# A 91-residue minibinder for a Roseibium DUF1311 protein

The target was a DUF1311 domain-containing protein from Roseibium sp.

Target sequence: MMGLVLPLLATAQENDPPKEIDCGYPLNNAERTFCADKALAEAEAAMDEAYRNLQEKLFAMDAELPDHLKGSPEALAKAQLAWRNYRDLDCKAYGFPFQGGTRGNALFRSCMIILTRQRADDLSATIEDYGN

Starting binder: MDPEEQADMNQTRRHYLIQYLERIRARLEFKRAMARKEGSEDGLARAAEISRKLERIEVAIKELKALNENTPEAEVQALIEKYEALAKEVQ

The two are predicted to dock like this:
Amino acid sequence: MMGLVLPLLATAQENDPPKEIDCGYPLNNAERTFCADKALAEAEAAMDEAYRNLQEKLFAMDAELPDHLKGSPEALAKAQLAWRNYRDLDCKAYGFPFQGGTRGNALFRSCMIILTRQRADDLSATIEDYGN
Amino acid sequence: MDPEEQADMNQTRRHYLIQYLERIRARLEFKRAMARKEGSEDGLARAAEISRKLERIEVAIKELKALNENTPEAEVQALIEKYEALAKEVQ
Repeated sequence: MMGLVLPLLATAQENDPPKEIDCGYPLNNAERTFCADKALAEAEAAMDEAYRNLQEKLFAMDAELPDHLKGSPEALAKAQLAWRNYRDLDCKAYGFPFQGGTRGNALFRSCMIILTRQRADDLSATIEDYGN
Repeated sequence: MDPEEQADMNQTRRHYLIQYLERIRARLEFKRAMARKEGSEDGLARAAEISRKLERIEVAIKELKALNENTPEAEVQALIEKYEALAKEVQ
């Protein structure tokens, strides 16, 4: 059985420098999309950290409760799932009148980044509401 | 970024910043009520500090809502940046 090893085609000239994207000055729509995806990933990482911190707080508080009164970590998990769905739908609706073009995509991505950053801050503020 | 894309971005920022400030206002109003309910000097001092934050938020919401198509874009952007910073400060 002849093993078919795909030849390592030179995908580009060996000496071509890798493309670097300057998100302060994106040159085209592909670079703008890349930079928006990066900003969203950073916002989601911040939100996920705030969510983990709040979950740790809720687990500690639940540990002080009788079993029939436990459940705040699960309630938060359900709320976070619903919030992600709300965000995705709200941002889709916001960009929808301009779908099929770069404007609709830009509105959607801006909405996603803004709402995700705000959610991270809301989750962090909720920890403070519960006290330390 | 061309001027039309900048205006679209600022319109999106303004739209969601107003909603965000309204949520912060509701959270702070609740915290003020709870601080007042404590009945302690510390609780009343915290409620007074929260009242000052709420006054700043009300001005911010009013000014953001007053922006219109005739407002120069540089003024729109400056106001948005100012009140995005306020939102982080008061929350």

All structures and outcomes described here were computed predictions, untested by experiment.

## R23→L

R23, on the binder's first helix, formed a hydrogen bond with target Q118 and a salt bridge with target D122. One would expect the R23→L variant to bind more weakly than the starting design. Leucine kept no steady contact. Binder R27 took over the pairing with D122, but this apparently did not make up for the lost arginine.

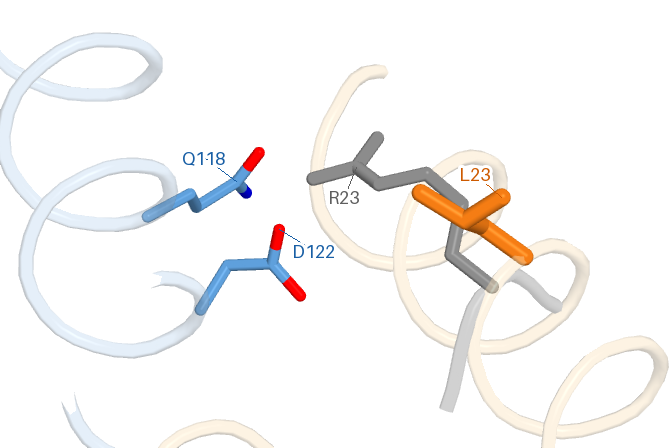
R23→L beside target Q118 and D122, with the old side chain in gray, the new one in orange and target residues in blue. The close-ups each come from a single predicted structure, whose polar contacts are dashed; the text follows the consensus of the predictions, so the two can differ.

## R27→F

One helical turn along, binder R27 lay against target A125 and paired with target D129. In the modelled complex, the R27→F variant bound less favorably than the starting design. The ring only grazed D129, and binder Y16 lost its backbone hydrogen bond with target Q118. An uncharged ring was probably a poor partner for this acidic patch.

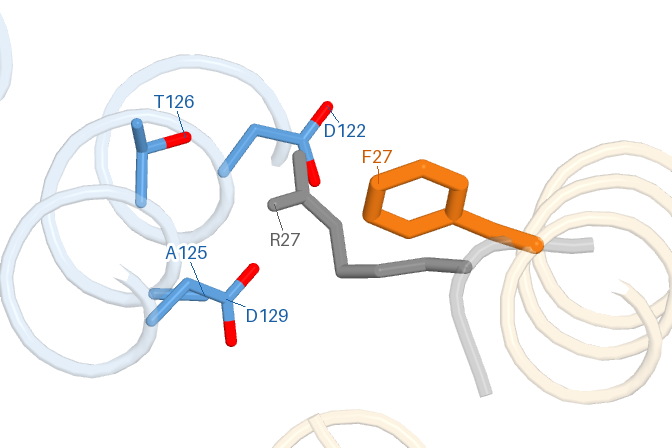
R27→F with target D122, A125, T126 and D129.

## Y16→R

Binder Y16, also on the first helix, nestled among target Y94, C111, I114 and L115, with a hydrogen bond to target D90 and a backbone hydrogen bond with Q118. Y16→R was predicted to weaken binding greatly. No reliable binding arrangement emerged. Although arginine could in principle pair with D90, its charge probably suited the largely nonpolar surroundings poorly.

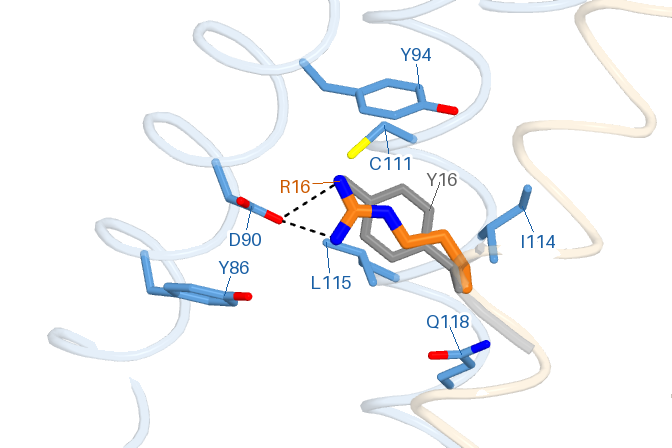
Y16→R with target D90, Y94, C111, I114, L115 and Q118.

## R23→V

This mutation put a short, branched side chain in place of the binder arginine that reached target Q118 and D122. The computed outcome was a loss of binding. Like leucine, valine found no lasting partner, and binder R27 again engaged D122. Both results suggested that the position needed reach and a polar, charged tip.

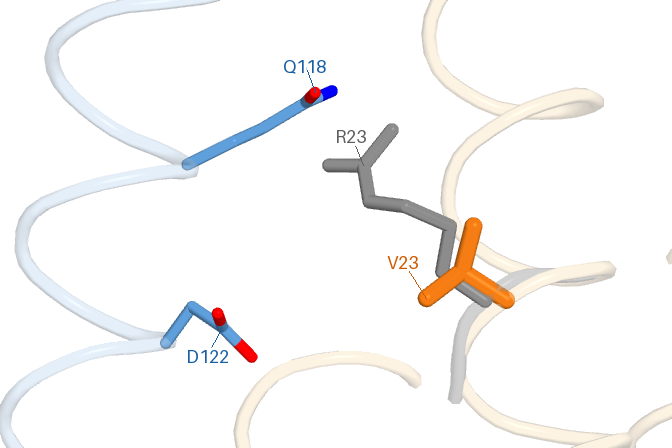
R23→V with target Q118 and D122.

## Y20→L

Binder Y20, midway along the first helix, rested on target Q118. The sequence containing Y20→L was predicted to bind more loosely. Leucine still touched Q118, but binder Q91 lost its hydrogen bond to the backbone of target D121. A flat ring with a polar group may have fitted this polar neighborhood better, although the contacts left the cause uncertain.

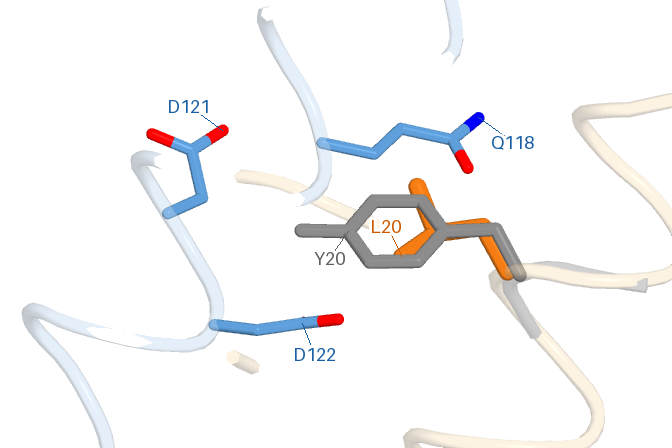
Y20→L with target Q118, D121 and D122.

## T12→I

Binder T12, a turn before Y16, made a hydrogen bond to target Y94 and touched Y94, S110 and I114. By prediction, the T12→I mutant should bind more avidly than the starting design, and it became the working design. Isoleucine gave up the hydrogen bond and packed against target Y94, L107 and C111, while binder M9 gained contact with target A106. Filling this hydrophobic site was apparently worth more than threonine's hydroxyl.

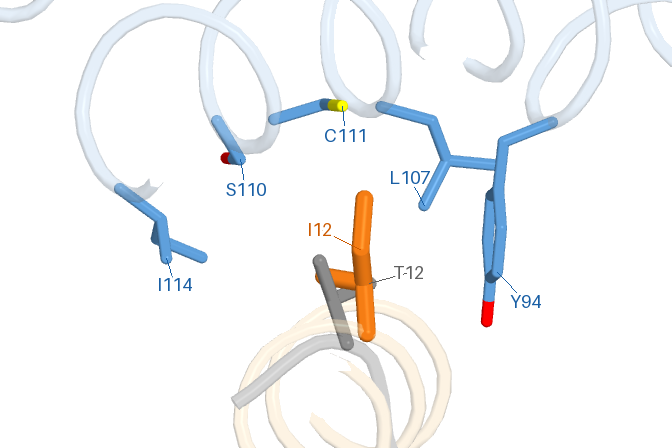
T12→I with target Y94, L107, S110, C111 and I114.

## M1→I

M1, at the binder's N-terminus, had no regular contact with the target. One would expect the M1→I variant to bind about as tightly as the working design. Isoleucine likewise stayed clear of the interface, and the mutation was not kept.

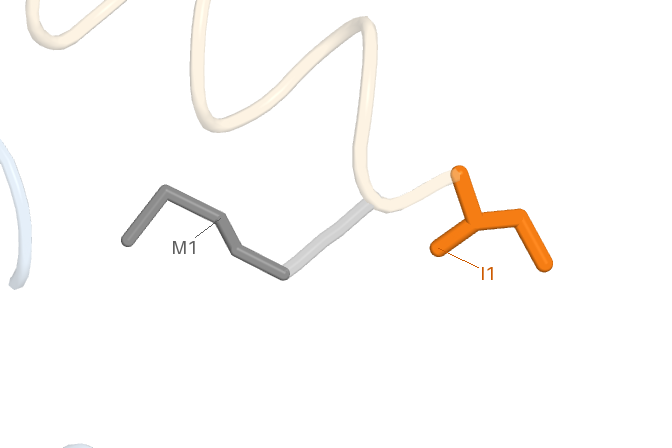
M1→I, with the old binder laid onto the new pose and no target residue near enough to draw.

## Q91→S

The binder's C-terminal Q91 formed a hydrogen bond with target D122 and lay against target A125. In the modelled complex, the Q91→S variant bound less favorably than the working design. Serine held no stable contact, probably because it was too short to span the gap, though binder R27 gained a salt bridge to D122.

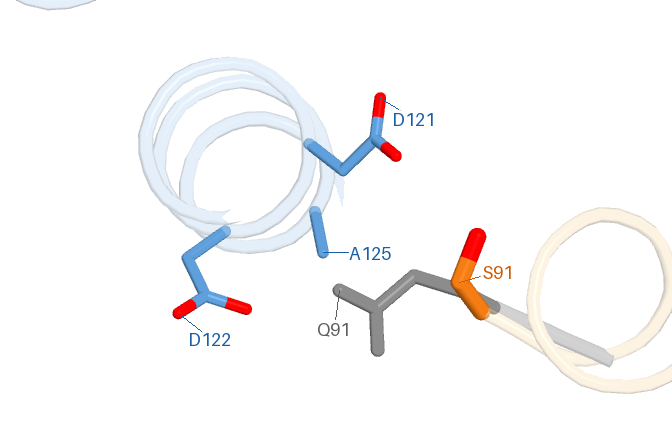
Q91→S with target D121, D122 and A125.

## Y20→P, K31→L and M34→Q

Three positions on the binder's first helix changed together. Y20 had rested on target Q118, K31 had paired with target D129, and M34 had no consistent partner. The combination was predicted to weaken binding severely, and the complex could not be modelled with confidence. Proline may have disrupted the helix, and leucine could not form the salt bridge, but no single mutation could be assigned the blame.

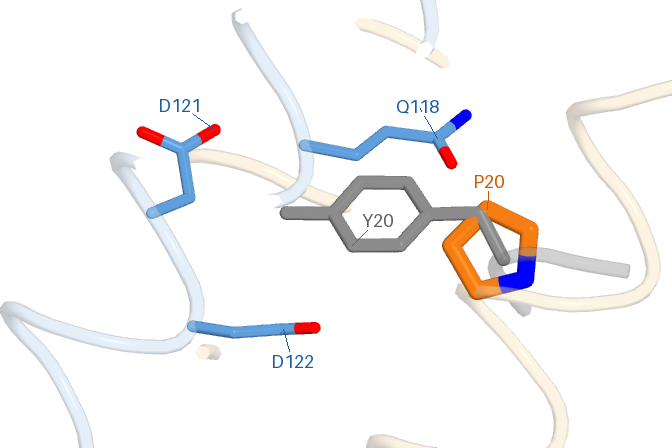
Y20→P with target Q118, D121 and D122.

## I12→L

Binder I12 sat against target Y94, L107 and C111. The computed outcome of I12→L was a gain in binding, making this the new working design. Leucine kept those contacts, added target S110 and I114, and formed a backbone hydrogen bond with Y94. Elsewhere, binder D8 settled against target F98 and L107 and binder R27 paired with target D122, while binder Q91 left target A125. Because the two side chains are isomers, shape was the likely cause: leucine branches farther from the backbone and seemed to fill the site more evenly.

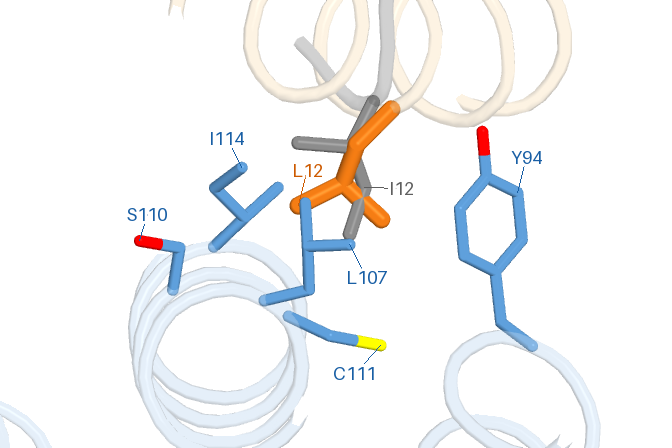
I12→L with target Y94, L107, S110, C111 and I114.

## Y16→V

In the working design, binder Y16 touched target C111 and L115 and retained its hydrogen bonds with D90 and Q118. The sequence containing Y16→V was predicted to bind far more loosely. Valine touched target I114 and L115 but made neither hydrogen bond, and binder D8, M9 and Y20 also lost contacts. Together with the arginine result, this suggested that the site favored a large aromatic side chain with a polar tip.

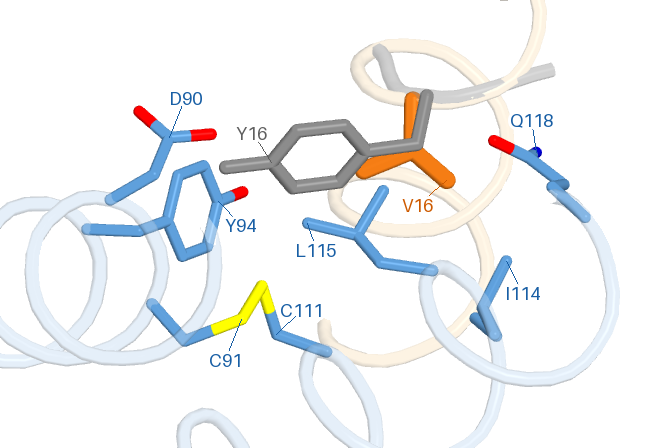
Y16→V with target D90, Y94, C111, I114, L115 and Q118.

## Q91→R

By this stage, binder Q91 simply leaned on target D121. According to the prediction, the Q91→R mutant should bind much as the working design did, and it was not adopted. Arginine kept the contact and added a salt bridge to D121. At a mobile chain end, the cost of ordering and dehydrating the side chain may have offset the attraction.

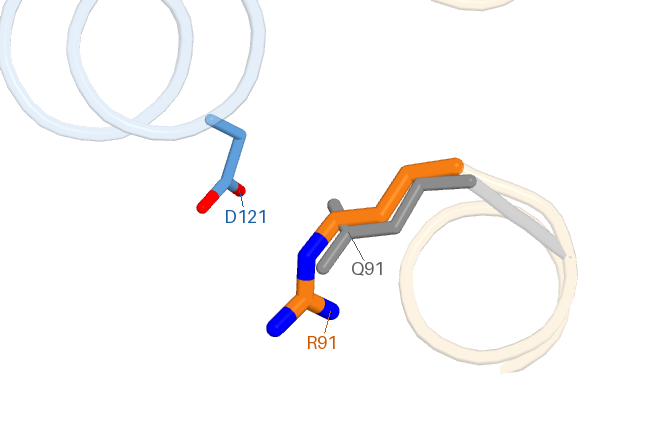
Q91→R with target D121.

## R13→K, H15→D and R27→P

On the binder's first helix, R13 brushed target I114, H15 lay against target Y94, and R27 touched target A125 and paired with D122. One would expect the triple variant to bind far more weakly than the working design. It had no dependable placement on the target. A helix-breaking proline, a lost salt bridge and a negative charge beside Y94 were all plausible causes, but their effects could not be separated.

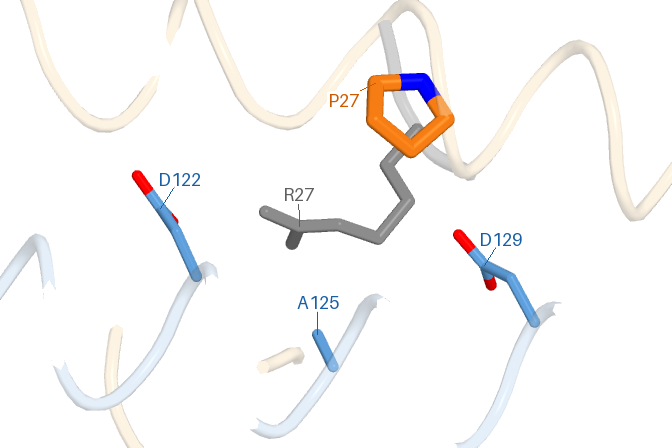
R27→P with target D122, A125 and D129, the variant laid onto the earlier design's pose.

## M9→Y, Y20→H and Q91→R

Binder M9, early in the first helix, touched target A106, L107 and S110. Binder Y20 rested on target Q118 and hydrogen-bonded to D121, which binder Q91 also touched. In the modelled complex, the triple variant bound more favorably, and it became the working design.

Y9 packed on S110, H20 stayed on Q118 while hydrogen-bonding to target D122, and R91 formed salt bridges with target D121 and E128. Binder K31 also came to rest against target D129. A better match to this acidic stretch may have helped. Q91→R alone had made little difference, so the gain presumably required at least one of the other mutations, neither of which was tried alone.

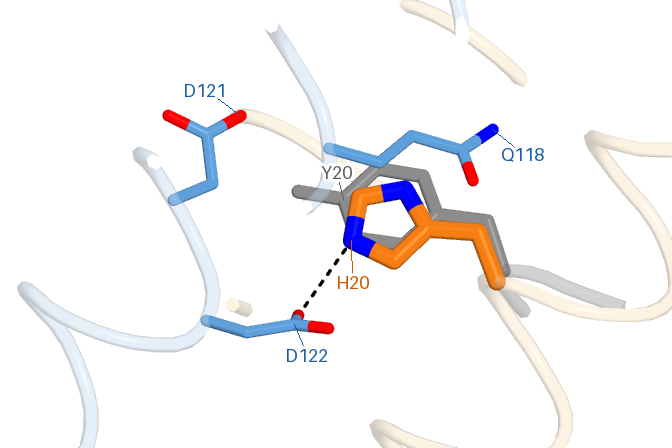
Y20→H with target Q118, D121 and D122.

## M34→F

Binder M34, far along the first helix, made no sustained contact with the target. M34→F was predicted to have essentially no effect on binding and was not retained. Phenylalanine also found no partner, so its extra nonpolar surface probably went unused.

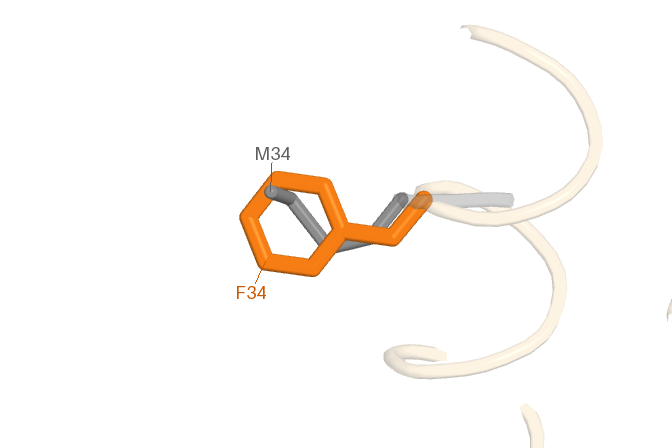
M34→F, with no target residue near enough to draw.

## L12→F

Binder L12 was surrounded by target Y94, L107, S110, C111 and I114, and had a backbone hydrogen bond with Y94. The computed outcome of L12→F was a large loss of binding. Phenylalanine still touched Y94, L107 and C111, but lost the hydrogen bond and the contacts with S110 and I114. The rigid ring was probably too bulky for a site that leucine had filled closely.

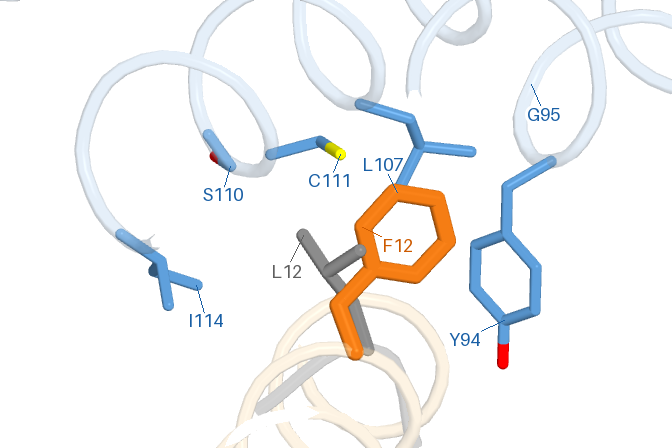
L12→F with target Y94, L107, S110, C111 and I114.

## R23→Y

Binder R23 still held its hydrogen bond to target Q118 and salt bridge to D122. The sequence containing R23→Y was predicted to bind much more loosely. The binder adopted a different pose, with the tyrosine against target A82, W83 and Y86. As with leucine and valine, removing the charge probably cost an important anchor, and the new aromatic contacts did not appear to compensate.

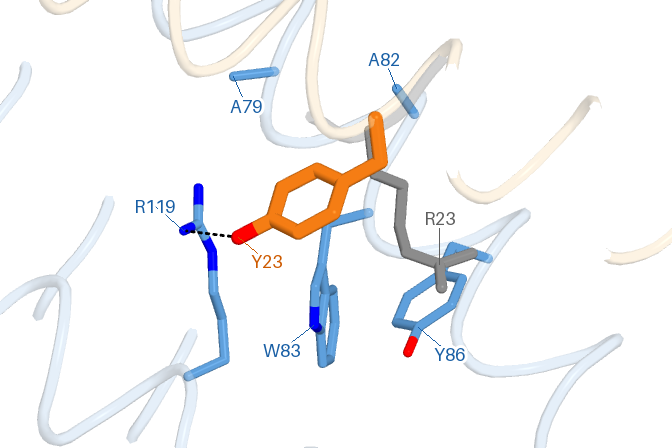
R23→Y with target A82, W83 and Y86, the old binder laid onto the new pose.

## The final design

The best design carried M9→Y, T12→L (by way of isoleucine), Y20→H and Q91→R. It was predicted to bind far better than the starting design, with a confidently modelled interface.

Final sequence: MDPEEQADYNQLRRHYLIQHLERIRARLEFKRAMARKEGSEDGLARAAEISRKLERIEVAIKELKALNENTPEAEVQALIEKYEALAKEVR

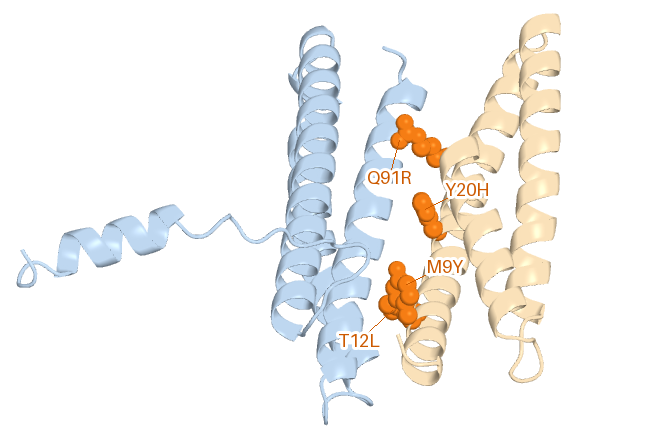
The final complex, with the target in pale blue, the binder in pale orange and side chains that differ from the start as orange spheres.

## What the target wants from a binder

The predictions favored a helix with a hydrophobic center and charged flanks. Binder position 12 needed a medium-sized aliphatic side chain, best of all leucine, among target Y94, L107, C111 and I114. Position 16 favored tyrosine, which combined packing on target C111 and L115 with a hydrogen bond to D90.

Toward the target's acidic D121, D122, E128 and D129, the predictions favored arginine at binder positions 23 and 27, a polar ring at 20 and a long polar side chain at 91. Binder K31 paired with target D129, and at the other flank binder E4 and D8 paired with target R103, though none of these was varied alone.

The changes to avoid were a bulky ring at binder position 12, a small or charged residue at 16, uncharged replacements at 23 or 27, and shortening at 91. Prolines in the binding helix were also suspect, though they appeared only alongside other mutations. Substitutions at positions 1 and 34, away from the interface, offered no predicted benefit.